The target is a protein from the bacterium Robiginitalea that contains a secretion system C-terminal sorting domain, and the sequence used here may be only part of it. Its site is a set of strands and a neighboring loop, where aromatic and aliphatic side chains lie close to positively charged ones.

Target sequence: MKQIYLLLFFMGTFGLAAQQTDAVAGSGEARIRLHPNPATANVVYIESDSAAPKTVRVYDLFGKVVLERRLSGDALAIDLLVPGVYMVRVEQKGRYATKKLVVR

The starting binder is a nanobody: QVQLAETGGGLVQPGGARTLSCAASESISRFFLVGWYRQAPGKPRELVAEIFIYGQVIYGDSLKGRFTISRDNAANTVNLQMNNLAPEDTALYYCNAQELTEDDVSTYWGQGTQVTVSS

In silico complex, binder last:
């Protein structure tokens, strides 16, 4: 019972810190959607709430850049990617997002 | 909830050096990627440096050669060594950590530490 009360108190304190962290994250992070995922074809779509160009970098799990593109639209050609798990970094108007991409 | 705390900011003279440290409330080995971003007033946030769990490092395009990022697993920190600082390096510096989850990536930001370069 004492440990449960300590966890609730500790969680309450972290809740206040999380609120501040969320505000800072919102100022620096792009809101994007990446689909389809898993990808089974040669194209995926990177959608955001802005029409501004996107800089896209795709990394393998060892940090090697395997694809880099500047997009004016949403379509990213992935025909050069072998099946695997990748991280997709998107920069748009100085905001960043990272999404996991599974290629099959 | 992951919390990140930046330390090492402050006032520094041009040409000086400064080491920033990012401490996490969780083990830093949990994060696939940890890095540093900065934002000067009126400018967009930009990448400074980031380090992958397996040691690969990526630097921002304009910062190569003056800044070095390193991971210290024993201290549970990610450090940014900044050398030959200039007034244009004045900014709020943020730690960023990214965790690969089953479905996606979880991203965490610190509150930032100010670095001010002035004579």
């Amino acid at each position: 019972m004492k440990q449960i009360y300590l966890l609730l108190f500790f969680m309450g304190t972290f809740g206040l810190a999380a609120q501040q962290t969320d505000a800072v994250a919102g100022s620096g992070e792009a809101r994007i959607r990446l689909h389809p995922n898993p990808a089974t074809a040669n194209v995926v779509y990177i959608e955001s709430d802005s029409a501004a160009p996107k800089t896209v970098r795709v990394y393998d799990l060892f940090g090697k850049v395997v694809l880099e593109r500047r997009l004016s639209g949403d379509a990213l050609a992935i025909d050069l990617l072998v099946p695997g798990v990748y991280m997709v970094r998107v920069e748009q108007k100085g905001r960043y997002a990272t999404k996991k991409l599974v290629v099959r | 909830q992951v919390q990140l705390a930046e330390t090492g900011g402050g006032l520094v003279q041009p040409g000086g050096a400064r080491t920033l440290s990012c401490a996490a409330s969780e083990s830093i080995s949990r994060f696939f990627l940890v890095g540093w971003y900065r934002q000067a007033p009126g400018k967009p946030r930009e990448l400074v440096a980031e380090i992958f769990i397996y040691g690969q490092v990526i630097y921002g395009d304009s910062l190569k050669g003056r800044f070095t990022i390193s991971r210290d697993n024993a201290a549970n920190t990610v450090n940014l060594q900044m050398n030959n600082l200039a007034p244009e390096d004045t900014a709020l510096y943020y730690c960023n950590a990214q965790e690969l989850t089953e479905d996606d990536v979880s991203t965490y930001w610190g509150q930032g530490t100010q670095v001010t370069v002035s004579s």

Residues are numbered sequentially along each chain, not by an antibody scheme. Nothing here is measured: the structures are predicted, and each effect on binding is a computational judgment of the modelled interface.

The target's strands present Tyr59, Met87, Arg89 and the stretch from Tyr96 to Lys100, while its loop presents Leu61, Phe62 and Gly63. The binder meets them with its three variable loops, CDR1 to CDR3, and some framework. Every swap is made in the binder, and the starting design is the first running best.

The first design has serine in place of Asp103, a CDR3 residue that only grazes the target's Lys100. In this variant, the binder's predicted hold is essentially unchanged. Serine grazes the same lysine, so the negative charge seems to contribute little here. The swap is not kept.

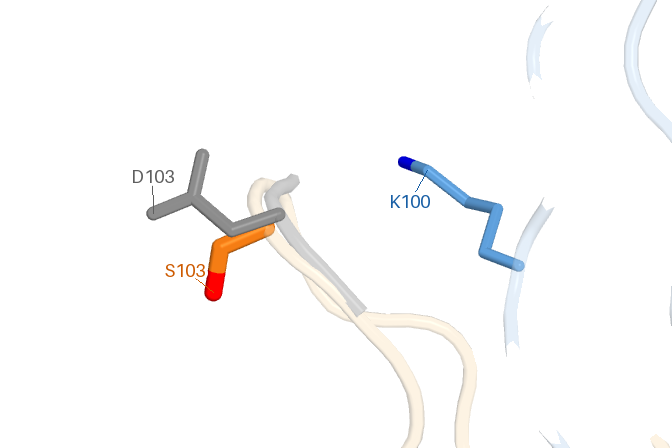
Serine in place of Asp103 near the target's Lys100, with the old side chain gray, the new one orange and target residues blue. Here and below, any dashes link polar atoms that lie close in one sampled model; the text goes by what most predictions agree on, which may be fewer bonds.

The next design has threonine in place of Tyr54, valine in place of Leu100 and glycine in place of Asp104. In CDR2, Tyr54 rests on the target's Phe62. In CDR3, Leu100 lies against the target's Lys100, while Asp104 forms a salt bridge with Lys99 and a hydrogen bond to the Lys100 backbone. Following these swaps, the target is predicted to be bound worse than by the running best. No reliable pose emerges. Smaller side chains may give up both packing and charge pairing, but their effects cannot be separated.

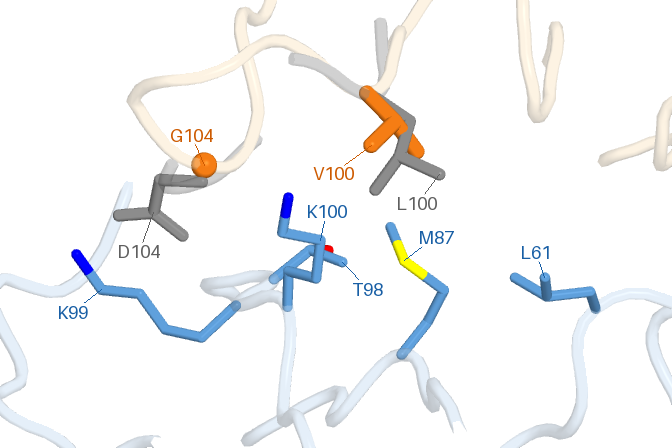
Valine in place of Leu100 and glycine in place of Asp104, with the target's Leu61, Lys99 and Lys100.

Arginine in place of Glu50 changes the CDR2 residue that forms a salt bridge with the target's Arg89. This variant's predicted engagement fades sharply, and its placement is uncertain. The likely cause is that an attractive charge pair gives way to two positive groups facing each other.

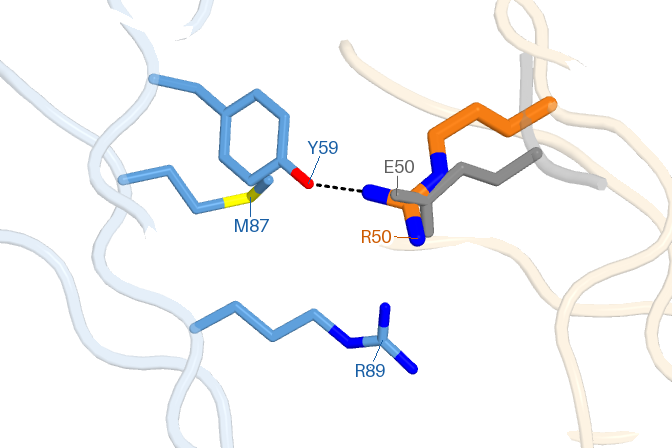
Arginine in place of Glu50, with the target's Tyr59, Met87 and Arg89.

Another design has alanine in place of Thr101, isoleucine in place of Glu102 and lysine in place of Asp104. The first two make backbone hydrogen bonds with the target's Lys100, and Asp104 pairs with Lys99. The binder's predicted hold is weaker, with no dependable pose. Charge reversal beside the target's lysines is a plausible cause, though the other swaps could also disturb the loop.

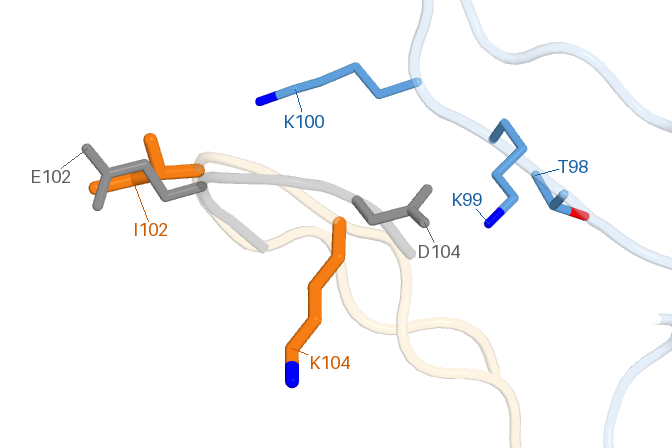
Lysine in place of Asp104 and isoleucine in place of Glu102, with the target's Thr98, Lys99 and Lys100.

Aspartate in place of Val105 alters a CDR3 residue nestled among the target's Met87, Thr98, Lys99 and Lys100. Following this swap, the target is expected to be bound worse than by the running best. The pose is unresolved. Lysines might seem to invite an acid, but their stems are hydrocarbon, and burying a charge between them and a methionine is probably costly.

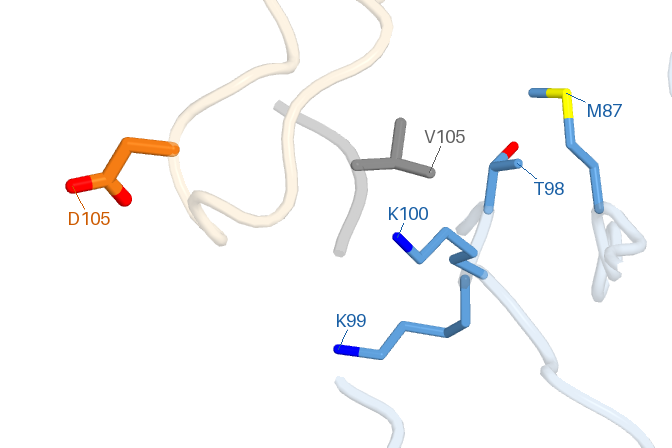
Aspartate in place of Val105, with the target's Met87, Thr98, Lys99 and Lys100.

Asparagine in place of Phe52 comes with threonine in place of Val105. The CDR2 phenylalanine lies on the target's Tyr59 and Gly63, and the valine sits by Met87. Predicted engagement fades, and the binder cannot be placed with confidence. Both swaps make a nonpolar contact more polar, so either could be responsible.

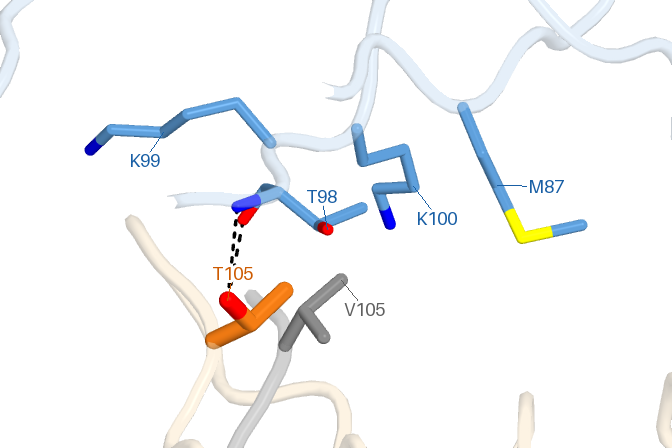
Threonine in place of Val105, with the target's Met87 and Thr98 to Lys100.

The next design has tyrosine in place of Gln56, tyrosine in place of Thr101 and phenylalanine in place of Val105. Gln56, in CDR2, touches the target's Gly63, while the other two meet the strand bearing its Lys100. The modelled hold is weaker, and no trustworthy pose results. The added rings may crowd the interface, though none is tested alone.

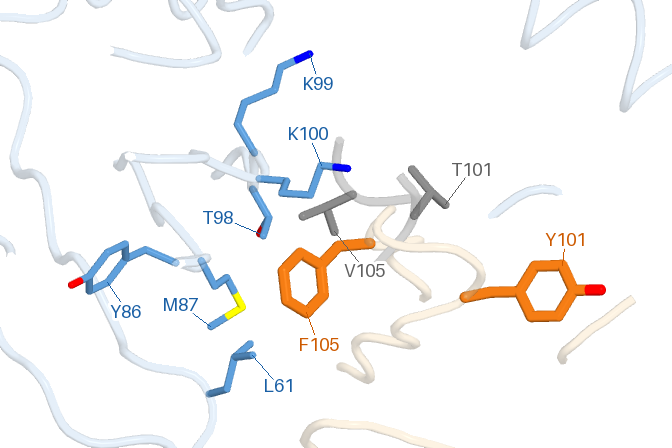
Phenylalanine in place of Val105 and tyrosine in place of Thr101, with the target's Met87, Lys99 and Lys100.

Threonine in place of Leu100 and serine in place of Thr101 alter neighbors that meet the target's Lys100, by packing and by a backbone hydrogen bond respectively. Following these swaps, the target is predicted to be bound worse than by the running best. The arrangement is uncertain, but both swaps remove hydrocarbon that may support this part of CDR3.

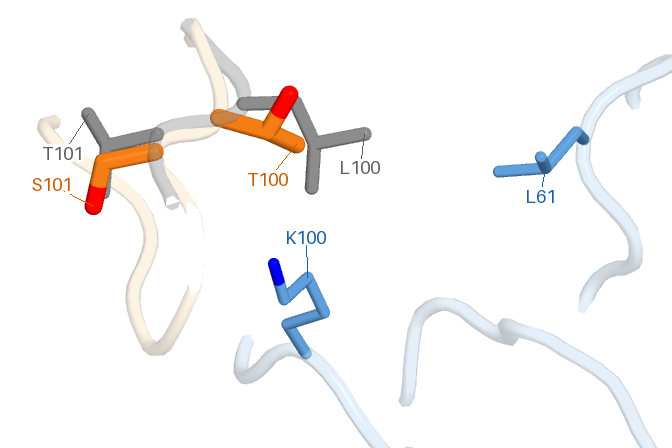
Threonine in place of Leu100 and serine in place of Thr101, with the target's Leu61 and Lys100.

Glycine in place of Leu100 removes the side chain lying against the target's Lys100. This variant's computed engagement fades steeply, with no settled pose. The lone swap shows that the position matters, probably through packing, although glycine may also loosen the loop.

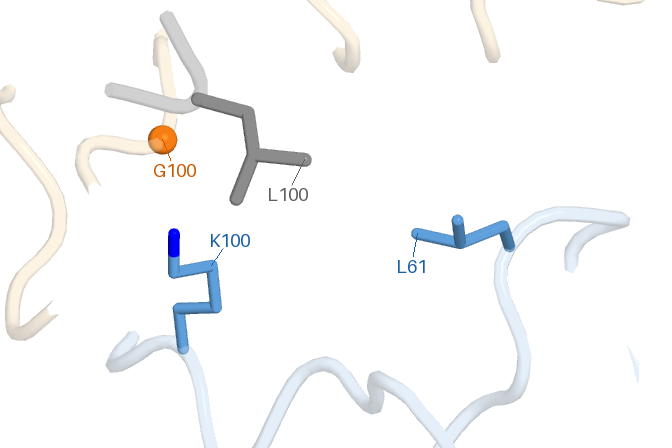
Glycine in place of Leu100, with the target's Leu61 and Lys100.

Tryptophan in place of Phe52 enlarges the ring resting on the target's Tyr59 and Gly63. In this variant, the binder's predicted hold is stronger. The indole keeps those contacts and also reaches Leu61, Phe62 and Met87. The pose shifts, and the binder's framework Tyr37 loses its hydrogen bond to the target's Arg89, but the broader nonpolar contact appears to outweigh that. This design becomes the running best.

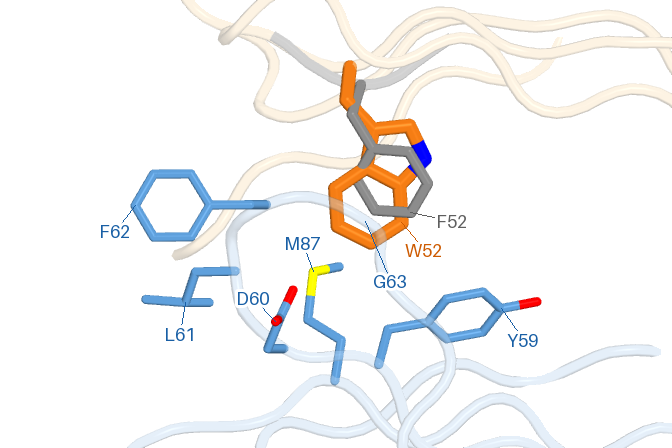
Tryptophan in place of Phe52, with the target's Tyr59, Leu61, Phe62, Gly63 and Met87.

Methionine in place of Tyr54 accompanies tyrosine in place of Asp103. The old residues rest on the target's Phe62 and brush its Lys100, respectively. Following these swaps, the target is expected to be bound worse than by the running best. Each new residue keeps its partner, and in a shifted pose the binder's Leu100 even gains contact with the target's Met87. The contacts do not explain the decline.

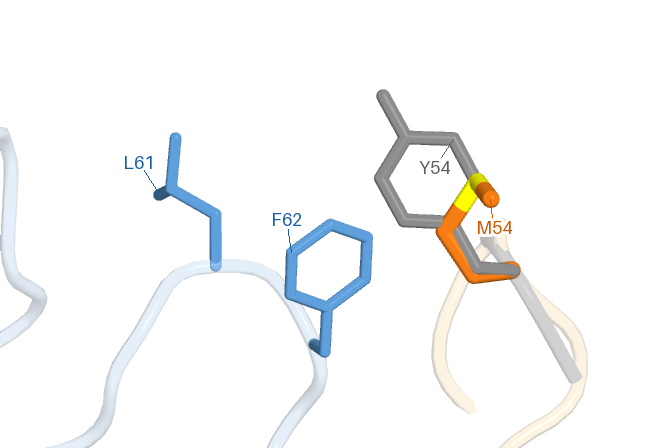
Methionine in place of Tyr54, with the target's Leu61 and Phe62.

Leucine in place of Glu50 and phenylalanine in place of Tyr54 change the partners of the target's Arg89 and Phe62. Predicted engagement fades greatly, leaving no credible pose. Phenylalanine preserves the ring, whereas leucine cannot form a salt bridge, so suspicion falls on position 50 without clearing the other swap.

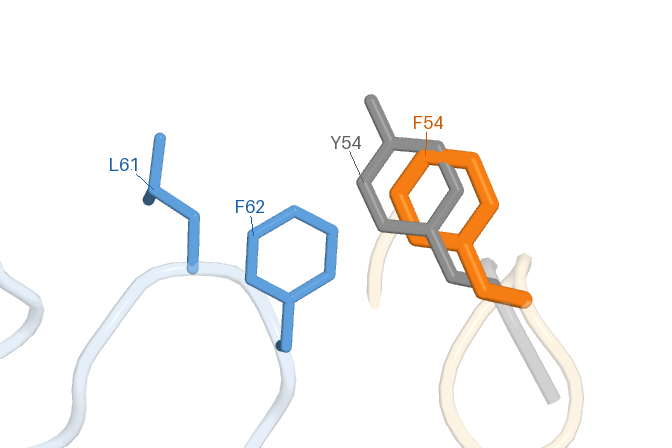
Phenylalanine in place of Tyr54, with the target's Leu61 and Phe62.

Another design has tyrosine in place of Glu50, tyrosine in place of Gln98 and serine in place of Glu102. Glu50 pairs with the target's Arg89, Gln98 in CDR3 hydrogen-bonds to its Thr98, and Glu102 makes a backbone bond with its Lys100. The predicted hold is far weaker, and the pose is in doubt. This again fits a need for the acid at 50, although the companion swaps may contribute.

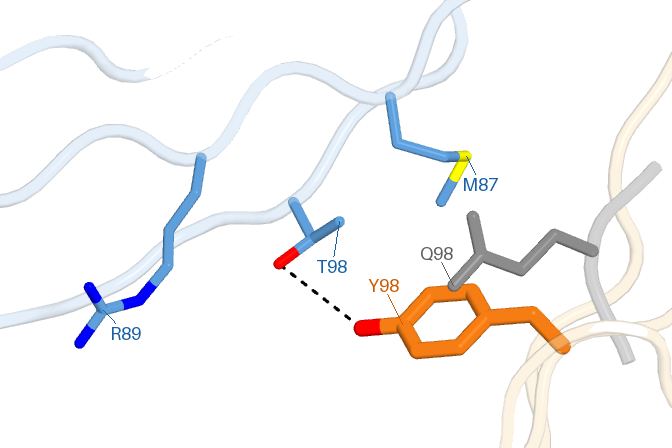
Tyrosine in place of Gln98, with the target's Met87, Arg89 and Thr98.

Lysine in place of Gln56 changes a residue now touching the target's Phe62 and Gly63. Following this swap, the target is predicted to be bound about as well as by the running best. Lysine touches only Gly63, and the binder's Ile58 leaves the target's Tyr59, which suggests that these lost contacts matter little. The swap is not adopted here.

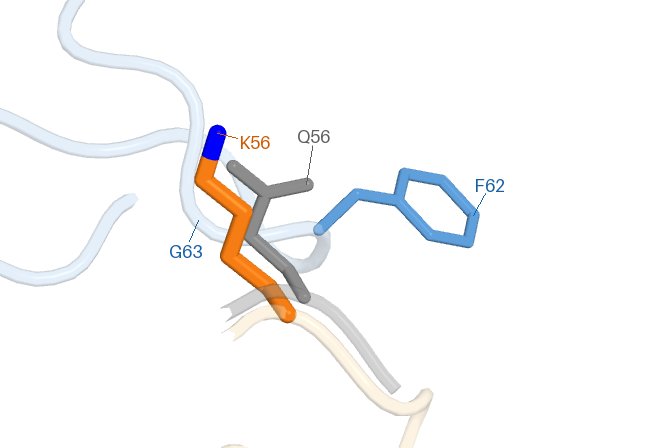
Lysine in place of Gln56, with the target's Phe62 and Gly63.

The next design has asparagine in place of Leu100, isoleucine in place of Glu102 and threonine in place of Val105. All three old residues contact the target's Lys100, and the valine also meets Met87, Thr98 and Lys99. Computed engagement fades sharply, with no clear pose. Polar groups at 100 and 105 may spoil the packing, but no swap can be singled out.

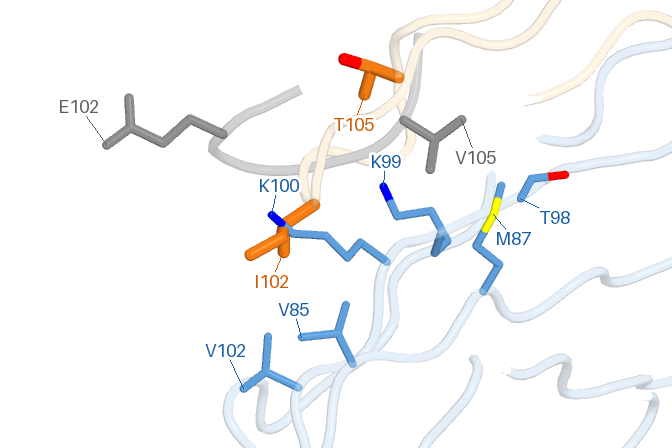
Threonine in place of Val105 and isoleucine in place of Glu102, with the target's Met87, Lys99 and Lys100.

Leucine in place of Phe32 comes with asparagine in place of Gln98 and isoleucine in place of Val105. Phe32, in CDR1, lies on the target's Leu61 and Met87, Gln98 bonds to its Thr98, and Val105 sits between its Met87 and lysines. The binder's predicted hold is stronger. All three new residues keep those partners. As the pose shifts, the binder's Leu33 reaches the target's Met87 and the binder's Leu100 reaches Leu61, while packing is lost between Ile58 and the target's Tyr59, and between Asp104 and its Lys99. Resizing side chains while preserving their character may allow a snugger fit. The credit is shared, and all three swaps enter the running best.

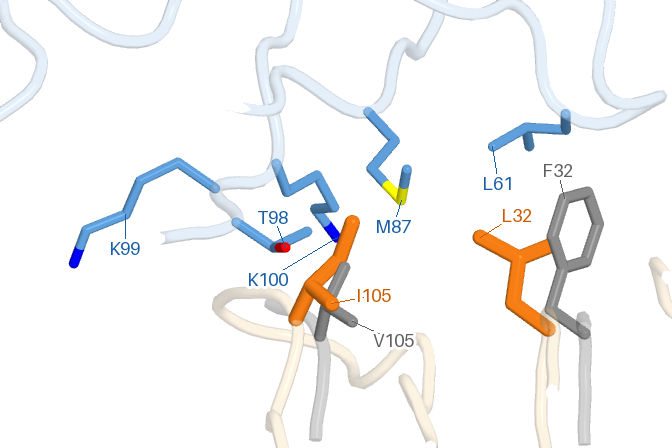
Isoleucine in place of Val105 and leucine in place of Phe32, with the target's Leu61, Met87 and Thr98 to Lys100.

Lysine in place of Gln56 returns, now with glutamine in place of Thr107. Gln56 touches the target's Gly63, and Thr107, in CDR3, only skims its Glu29 and Thr98. Following these swaps, the target is predicted to be bound better than by the running best. Lysine stays on Gly63, while the longer glutamine hydrogen-bonds to the backbone of the target's Tyr96. That bond is the likelier cause, since the lysine alone made little difference, albeit in an earlier background. Both swaps are carried forward.

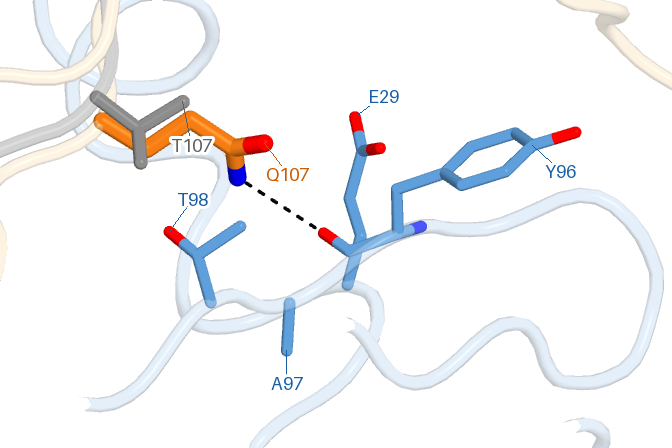
Glutamine in place of Thr107, with the target's Glu29, Tyr96, Ala97 and Thr98.

Tyrosine in place of Ile105 puts a ring where the isoleucine meets the target's Met87, Lys99 and Lys100. This variant's predicted engagement fades greatly. Tyrosine touches those residues and Thr98, but the pose moves. Although the binder's framework Tyr94 picks up the target's Val24, Leu32 leaves the target's Leu61, and Thr101 loses its backbone bond to the target's Lys100. The ring is probably too bulky to fit without displacing these contacts.

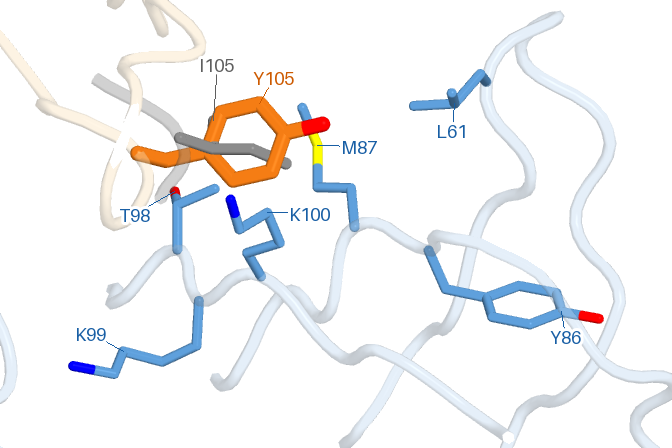
Tyrosine in place of Ile105, with the target's Leu61, Met87, Lys99 and Lys100.

The best design overall carries Leu32, Trp52, Lys56, Asn98, Ile105 and Gln107. It has a confidently modelled interface and is predicted to bind far better than the start.

Its sequence is: QVQLAETGGGLVQPGGARTLSCAASESISRFLLVGWYRQAPGKPRELVAEIWIYGKVIYGDSLKGRFTISRDNAANTVNLQMNNLAPEDTALYYCNANELTEDDISQYWGQGTQVTVSS

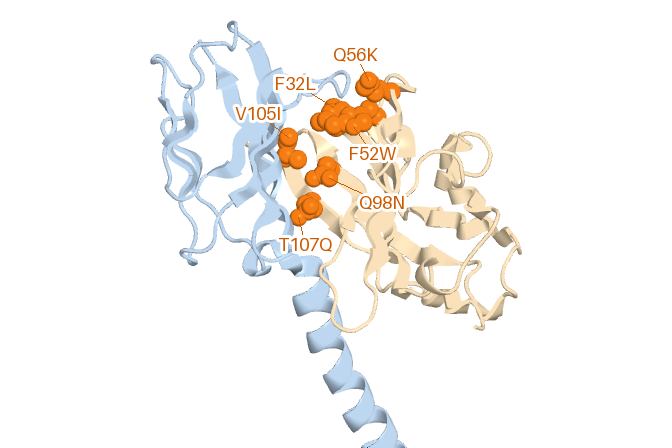
The final complex, with the target pale blue, the binder pale orange and side chains that differ from the start as orange spheres.

For this target, the predictions favor nonpolar packing around its Leu61 and Met87, flanked by well-matched polar contacts. In the binder, they favor glutamate at 50 opposite Arg89, a broad tryptophan at 52 spanning the target's loop and Met87, leucine at 100, and a branched aliphatic residue at 105. Evidence from combined swaps also supports leucine at 32, tyrosine at 54, asparagine at 98, aspartate at 104 and glutamine at 107, along with intact backbone bonds from 101 and 102 to the target's Lys100. Positions 56 and 103 tolerate at least modest polar changes. The predictions argue against removing or reversing the charge at 50, shrinking the side chain at 100, and putting an acid or an aromatic ring at 105.